# A nanobody against a bacterial DUF1801 protein

How can one binder satisfy greasy side chains, exposed backbone and charges of both signs? This site on a bacterial DUF1801 domain-containing protein offers all of them: a helix bearing Asp15, Leu18 and Val19, a loop at Tyr47 and Gly48, and a strand from Phe63 to Tyr65, with Arg66 and Glu72 nearby. All structures here are modelled, so every binding effect is a prediction rather than a measurement.

Target sequence: MTDNQKTDVDAFLRDTQLVSPENHALIIAIRDMFRKADASFGETIKYGGLVFMSGKDLVGGIFVYRKHLSIEFSVGAGFADPDGFLEGKGKHRRHLKIRTMADLEAKKVATYIAQTVPETGAP

Starting nanobody: QVQLQESGGGLVQPGGSLRLSCSASGSFTSKFRSGWYRQALGKQRELVANIEDDGTIMYIDSVKGRFTISRDNAKNMVYLQMNSLKPEDTAVYFCNAIVFDIRNPELLGFYWGQGTQVTVSS

Numbering is sequential along each chain, not an antibody scheme. Initially, the binder's Arg45, Ile98, Phe110 and Trp112 cover the target helix. Its Phe100 and Ile102 rest against target Tyr65, while its Glu52 and Asp53 form salt bridges with target Arg66. Each round edits the incumbent, the best design so far, and edits always refer to binder residues.

## The helix and the Tyr65 flank

Round 1. Is predicted binding worse or better with Arg33Lys + Phe110Met?

Result: Much worse.

In the incumbent, CDR1's Arg33 only grazes target Val19 and Arg66, while CDR3's Phe110 spreads across target Phe12, Asp15, Thr16 and Val19. The variant finds no reliable docking position. Losing that broad ring may matter in this setting, but the two edits cannot be separated.

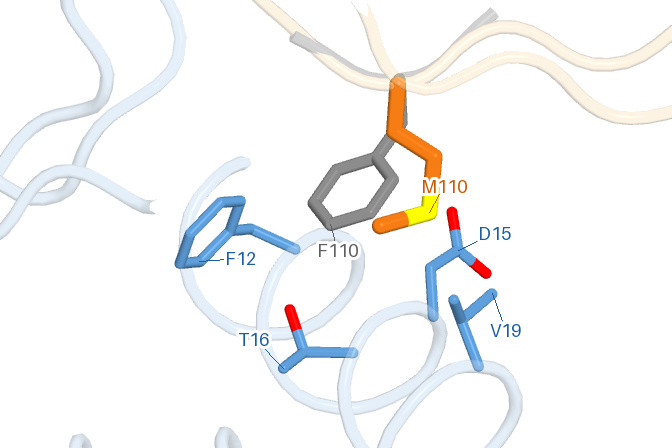
Phe110Met beside target Phe12, Asp15, Thr16 and Val19, with the old side chain gray, the new one orange and target residues blue. Only one of the repeated predictions is pictured each time, with dashes for its possible hydrogen bonds; the text follows the consensus of the predictions, so the two can differ.

Round 2. Does Phe100Glu + Phe110Asn enhance binding?

Result: No, it sharply reduces predicted binding.

Phe100 lies against target Tyr65 and Arg66, and Phe110 covers the helix. With both CDR3 rings replaced by polar groups, the model cannot place the binder with confidence. Too little nonpolar surface may remain.

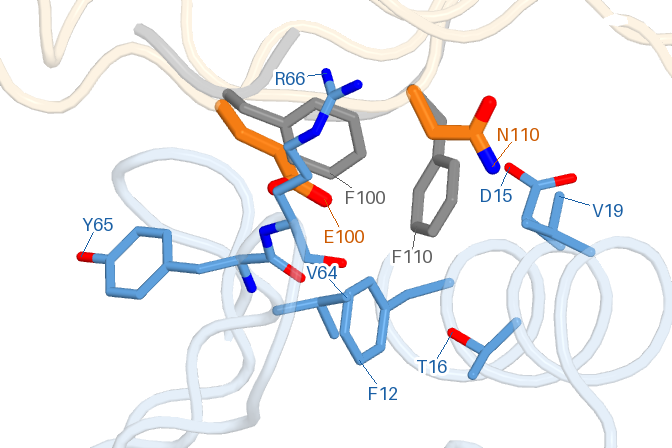
Phe110Asn + Phe100Glu, laid onto the earlier pose, with target Phe12, Asp15, Thr16, Val19 and Val64 to Arg66.

## CDR3 along the strand and loop

Round 3. How should Leu107Arg + Gly109Phe + Phe110Met rank against the incumbent?

Result: Far above it in predicted binding. All three edits carry forward.

Leu107 had no lasting contact. Arg107 lies along target Phe63 and Tyr65, hydrogen-bonds to Tyr65 and the Tyr47 backbone, and forms a salt bridge with Glu72. Arginine suits such a mixed patch, having a long stem and a charged, hydrogen-bonding tip. Gly109 merely brushed target Gly48, whereas Phe109 covers both Tyr47 and Gly48. Met110 keeps only Asp15 and Val19 of the old helix contacts.

The pose also shifts. Binder Phe100 and Ile102 leave target Tyr65, and Glu106 arrives there. Binder Phe32 meets target Arg66, and Leu108 makes a backbone-to-backbone hydrogen bond with target Val64. The new contacts plausibly explain the gain, though no single edit can claim it.

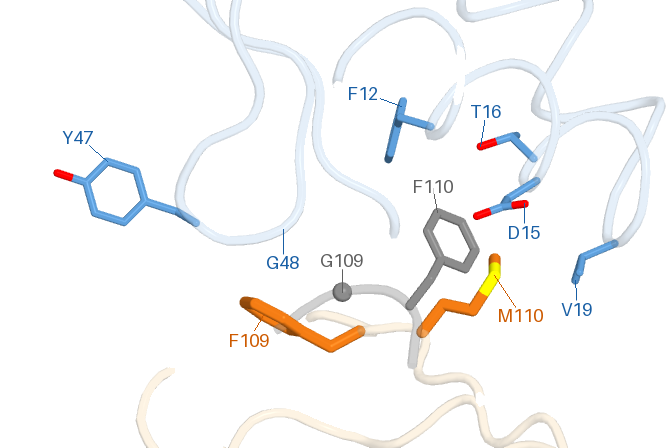
Phe110Met + Gly109Phe with target Phe12, Asp15, Thr16, Val19, Tyr47 and Gly48.

Round 4. Would swapping the incumbent for Phe32Val + Phe100Leu + Ile102Pro improve our binder?

Result: No, the model calls it a lateral move. The incumbent stays.

In CDR1, Val32 touches target Arg66 as Phe32 did. Leu100 gives up its contact with that arginine, and position 102 has no stable partner before or after. Neither ring seems essential in this pose.

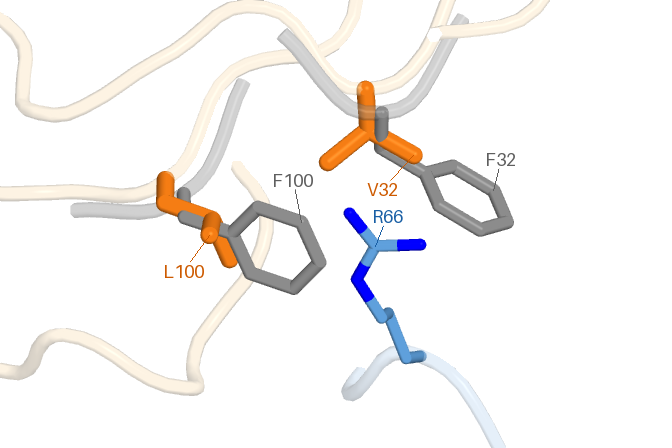
Phe32Val + Phe100Leu near target Arg66.

Round 5. Would passing over Asn104Gln + Leu108Ile mean missing a better binder?

Result: No, predicted binding declines steeply.

Gln104 keeps Asn104's hydrogen bond to target Tyr65. Ile108 keeps the backbone bond to Val64 and still touches Val64 and Tyr65. The losses lie elsewhere: binder Arg107 loses its Tyr65 hydrogen bond and Glu72 salt bridge, and Phe32 leaves target Arg66. A new backbone bond from Glu106 to Arg66 apparently cannot compensate.

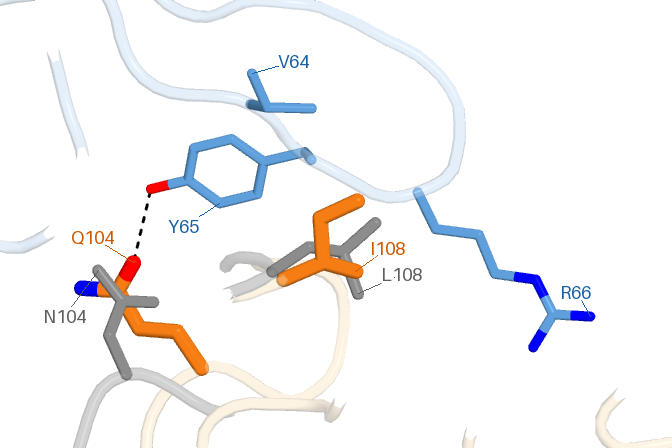
Leu108Ile + Asn104Gln with target Val64, Tyr65 and Arg66.

Round 6. Does Phe100Trp + Leu108Ile do anything to binding?

Result: Yes, it is predicted to weaken it greatly.

Trp100 touches target Arg66 as Phe100 did. Ile108 holds Val64 but trades Tyr65 for Arg66. Binder Arg107, Phe32 and Glu106 change exactly as in round 5, which casts suspicion on the shared Leu108Ile. Isoleucine branches right beside the backbone and may nudge the neighboring Arg107 out of place.

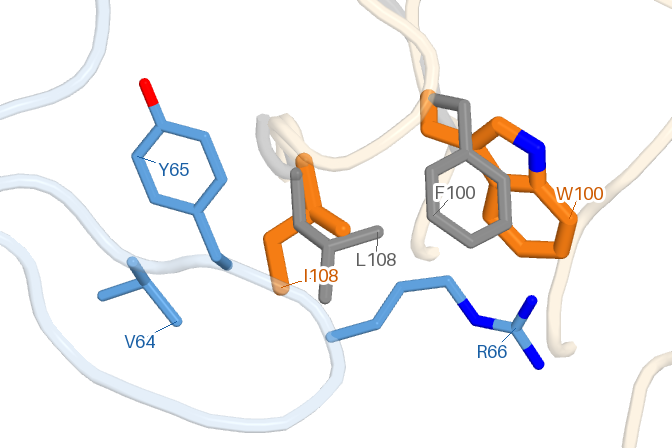
Leu108Ile + Phe100Trp with target Val64, Tyr65 and Arg66.

Round 7. Is binding worse or better with Phe32Asn + Leu108Phe + Phe109Tyr?

Result: Far worse, by prediction.

These edits put a polar amide where Phe32 meets target Arg66, a ring where Leu108 meets Val64 and Tyr65, and a hydroxyl on the ring covering Tyr47 and Gly48. No dependable complex emerges, and any of the three could be responsible.

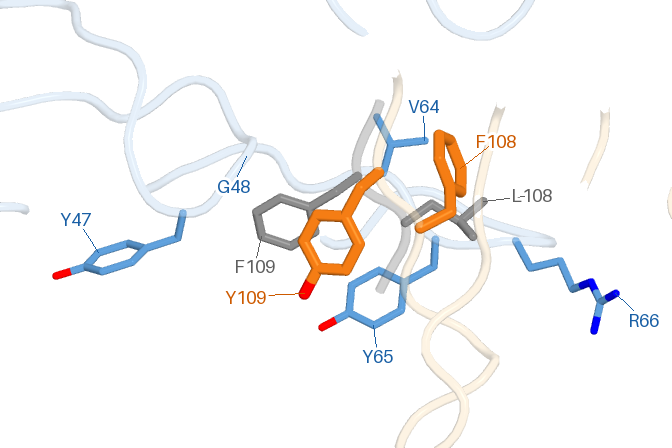
Leu108Phe + Phe109Tyr with target Tyr47, Gly48 and Val64 to Arg66.

Round 8. Does Ile98Met + Leu108Phe enhance binding?

Result: No, expected binding falls a long way.

Ile98, in CDR3, only skims target Val19 in the incumbent, whereas Leu108 is seated against the strand. Again the binder has no convincing placement. Leu108Phe is common to rounds 7 and 8, so the strand may require leucine's particular shape, although position 108 is never edited alone.

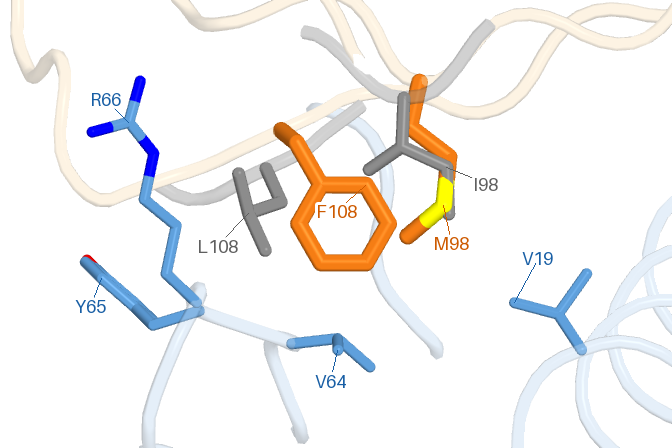
Leu108Phe + Ile98Met with target Val19 and Val64 to Arg66.

Round 9. Where should Arg107Phe + Phe109Asn rank against the incumbent?

Result: Far below it in the model.

Phenylalanine at 107 cannot supply arginine's hydrogen bonds or pair with target Glu72. Asparagine at 109 offers little surface to cover target Tyr47 and Gly48. Together these changes probably explain why the docking becomes uncertain.

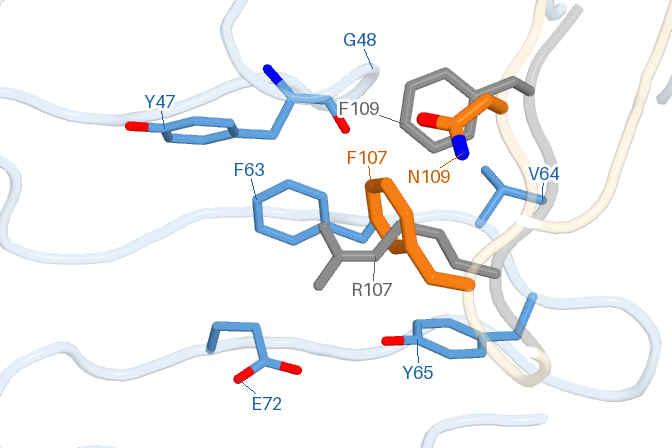
Arg107Phe + Phe109Asn with target Tyr47, Gly48, Phe63 to Tyr65 and Glu72.

## Around Val19 and Arg66

Round 10. Would switching to Ile98Leu + Asn104Ile improve our binder?

Result: Yes, a predicted improvement. Both edits join the incumbent.

Leu98 settles against target Val19, which Ile98 scarcely reached, and the framework's Tyr37 and Trp112 now touch Val19 too. Ile104 gives up the hydrogen bond to target Tyr65 and only brushes Tyr47 and Tyr65. Better enclosure of the nonpolar valine is the likely benefit, but the edits arrive together.

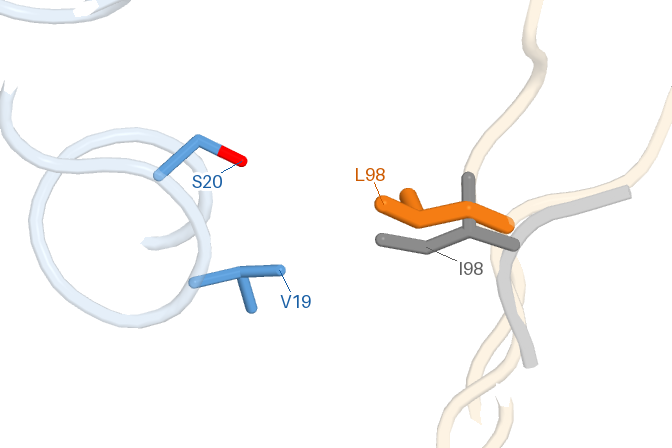
Ile98Leu beside target Val19 and Ser20.

Round 11. Would skipping Asp53Tyr + Phe100Gly cost us a better binder?

Result: No, modelled binding drops heavily.

CDR2's Asp53 pairs with target Arg66, and Phe100 leans on the same residue. The variant removes both charge and ring, and has no trustworthy pose. Round 4 tolerated losing Phe100's contact, which points toward the salt bridge, although glycine could also loosen CDR3.

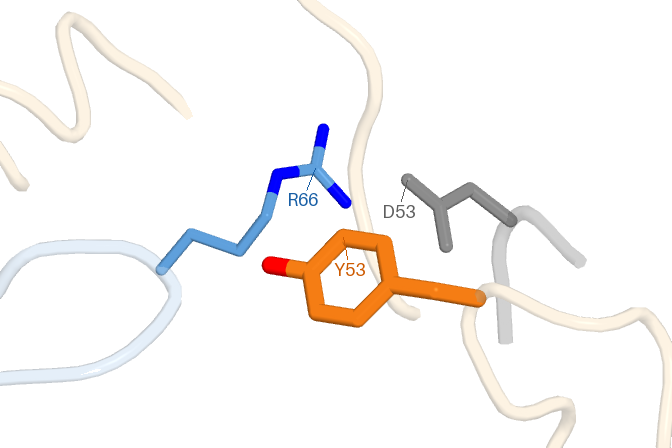
Asp53Tyr, laid onto the earlier pose, near target Arg66.

Round 12. Does Arg33Val + Glu106Val affect binding at all?

Result: Yes, the prediction is much weaker.

In this incumbent, Arg33 hydrogen-bonds to the backbone of target Val19, and Glu106 rests against target Tyr65. Valine's side chain cannot make that bond, and it brings a branched, nonpolar group to 106. The model settles on no clear arrangement, so the blame cannot be divided.

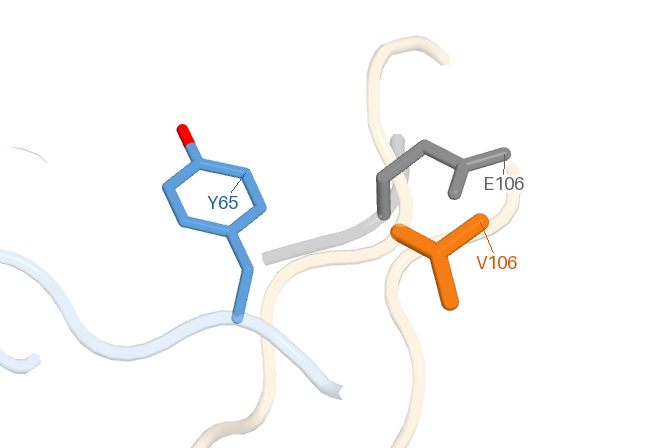
Glu106Val beside target Tyr65.

Round 13. Is predicted binding worse or better with Thr29Ala + Ser34Ala + Glu106Asp?

Result: Worse, by a wide margin.

CDR1 positions 29 and 34 have no persistent target contact before or after, and Asp106 still touches target Tyr65. Only binder Phe32's contact with target Arg66 disappears. The contacts do not explain so large a drop.

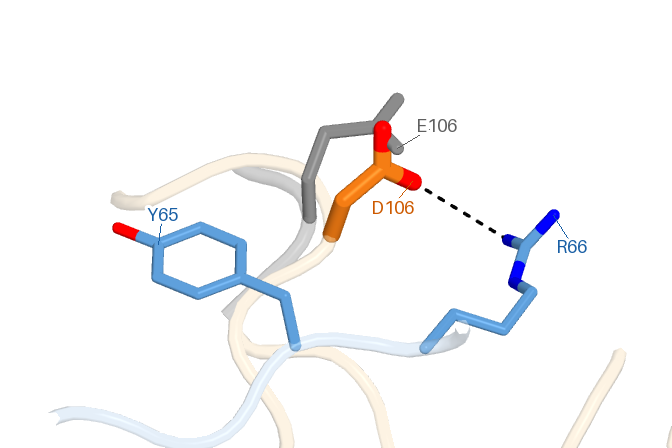
Glu106Asp with target Tyr65 and Arg66.

Round 14. Does Arg33Lys + Phe100Glu + Arg103Ser enhance binding?

Result: No, predicted binding is essentially unaltered. The incumbent stays.

Lys33 preserves the bond to the target's Val19 backbone. Glu100 replaces ring contact with a salt bridge to target Arg66, and position 103 remains unengaged. Binder Ser30, Glu106 and Leu108 also gain contacts with Arg66, without net benefit. Arg33Lys and Phe100Glu each figured in an early loss, so pose and accompanying edits seem to matter.

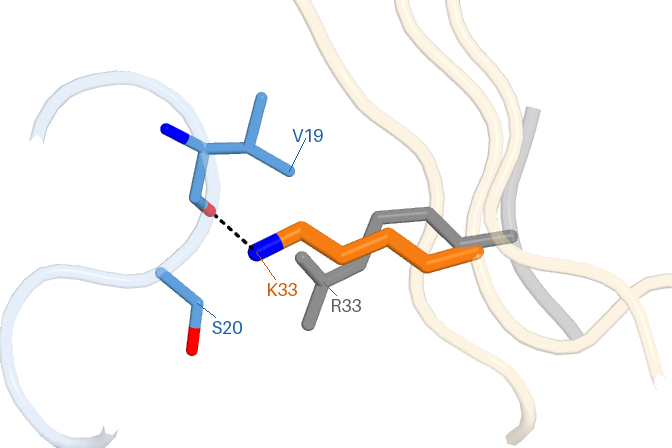
Arg33Lys beside target Val19 and Ser20.

Round 15. How should Arg33Lys + Glu106Asp rank against the incumbent?

Result: About level in predicted binding, so neither edit is adopted.

Lys33 again bonds to the target's Val19 backbone. Asp106 stays against target Tyr65 and adds a backbone bond with Arg66. Since aspartate is tolerated here, round 13's loss may involve its alanines, perhaps through the shape of CDR1.

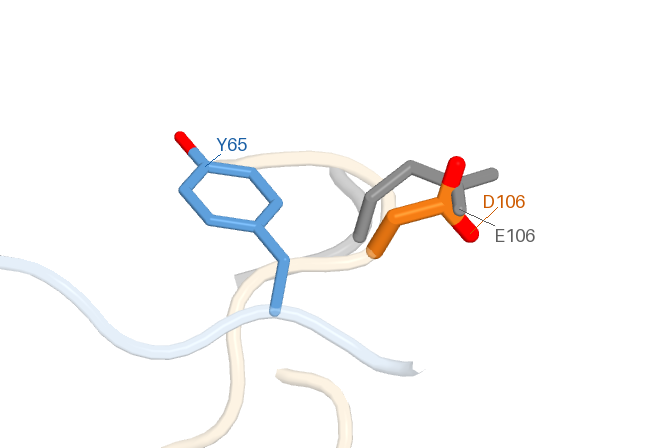
Glu106Asp beside target Tyr65.

## The whole interface

The best design comes from round 10 and carries Ile98Leu + Asn104Ile + Leu107Arg + Gly109Phe + Phe110Met. It is predicted to bind far better than the start, through a confidently modelled interface.

Final nanobody: QVQLQESGGGLVQPGGSLRLSCSASGSFTSKFRSGWYRQALGKQRELVANIEDDGTIMYIDSVKGRFTISRDNAKNMVYLQMNSLKPEDTAVYFCNALVFDIRIPERLFMYWGQGTQVTVSS

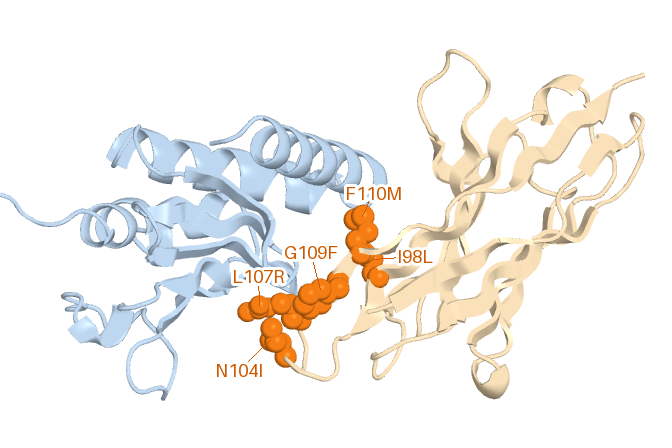
The final complex, with the target pale blue, the binder pale orange and side chains that differ from the start as orange spheres.

What does this target want? The predictions favor a CDR3 fitted along its strand and loop: arginine at binder position 107 reaching target Tyr47, Tyr65 and Glu72, leucine at 108 against Val64, and phenylalanine at 109 over Tyr47 and Gly48. At the helix, they favor enclosing target Val19 with the binder's Leu98, Met110, Tyr37 and Trp112, while arginine or lysine at 33 bonds to its backbone. They also favor keeping Asp53 opposite target Arg66 and an acidic residue at 106 beside Tyr65.

Binder positions 32, 100, 102 and 103 accept some substitutions, and extra contacts with Arg66 bring no predicted gain by themselves. With the caution that every edit came in combination, the predictions argue against isoleucine or phenylalanine at 108, removing the charges at 33, 53, 106 or 107, and assuming that CDR1 residues are free to change because they do not touch the target.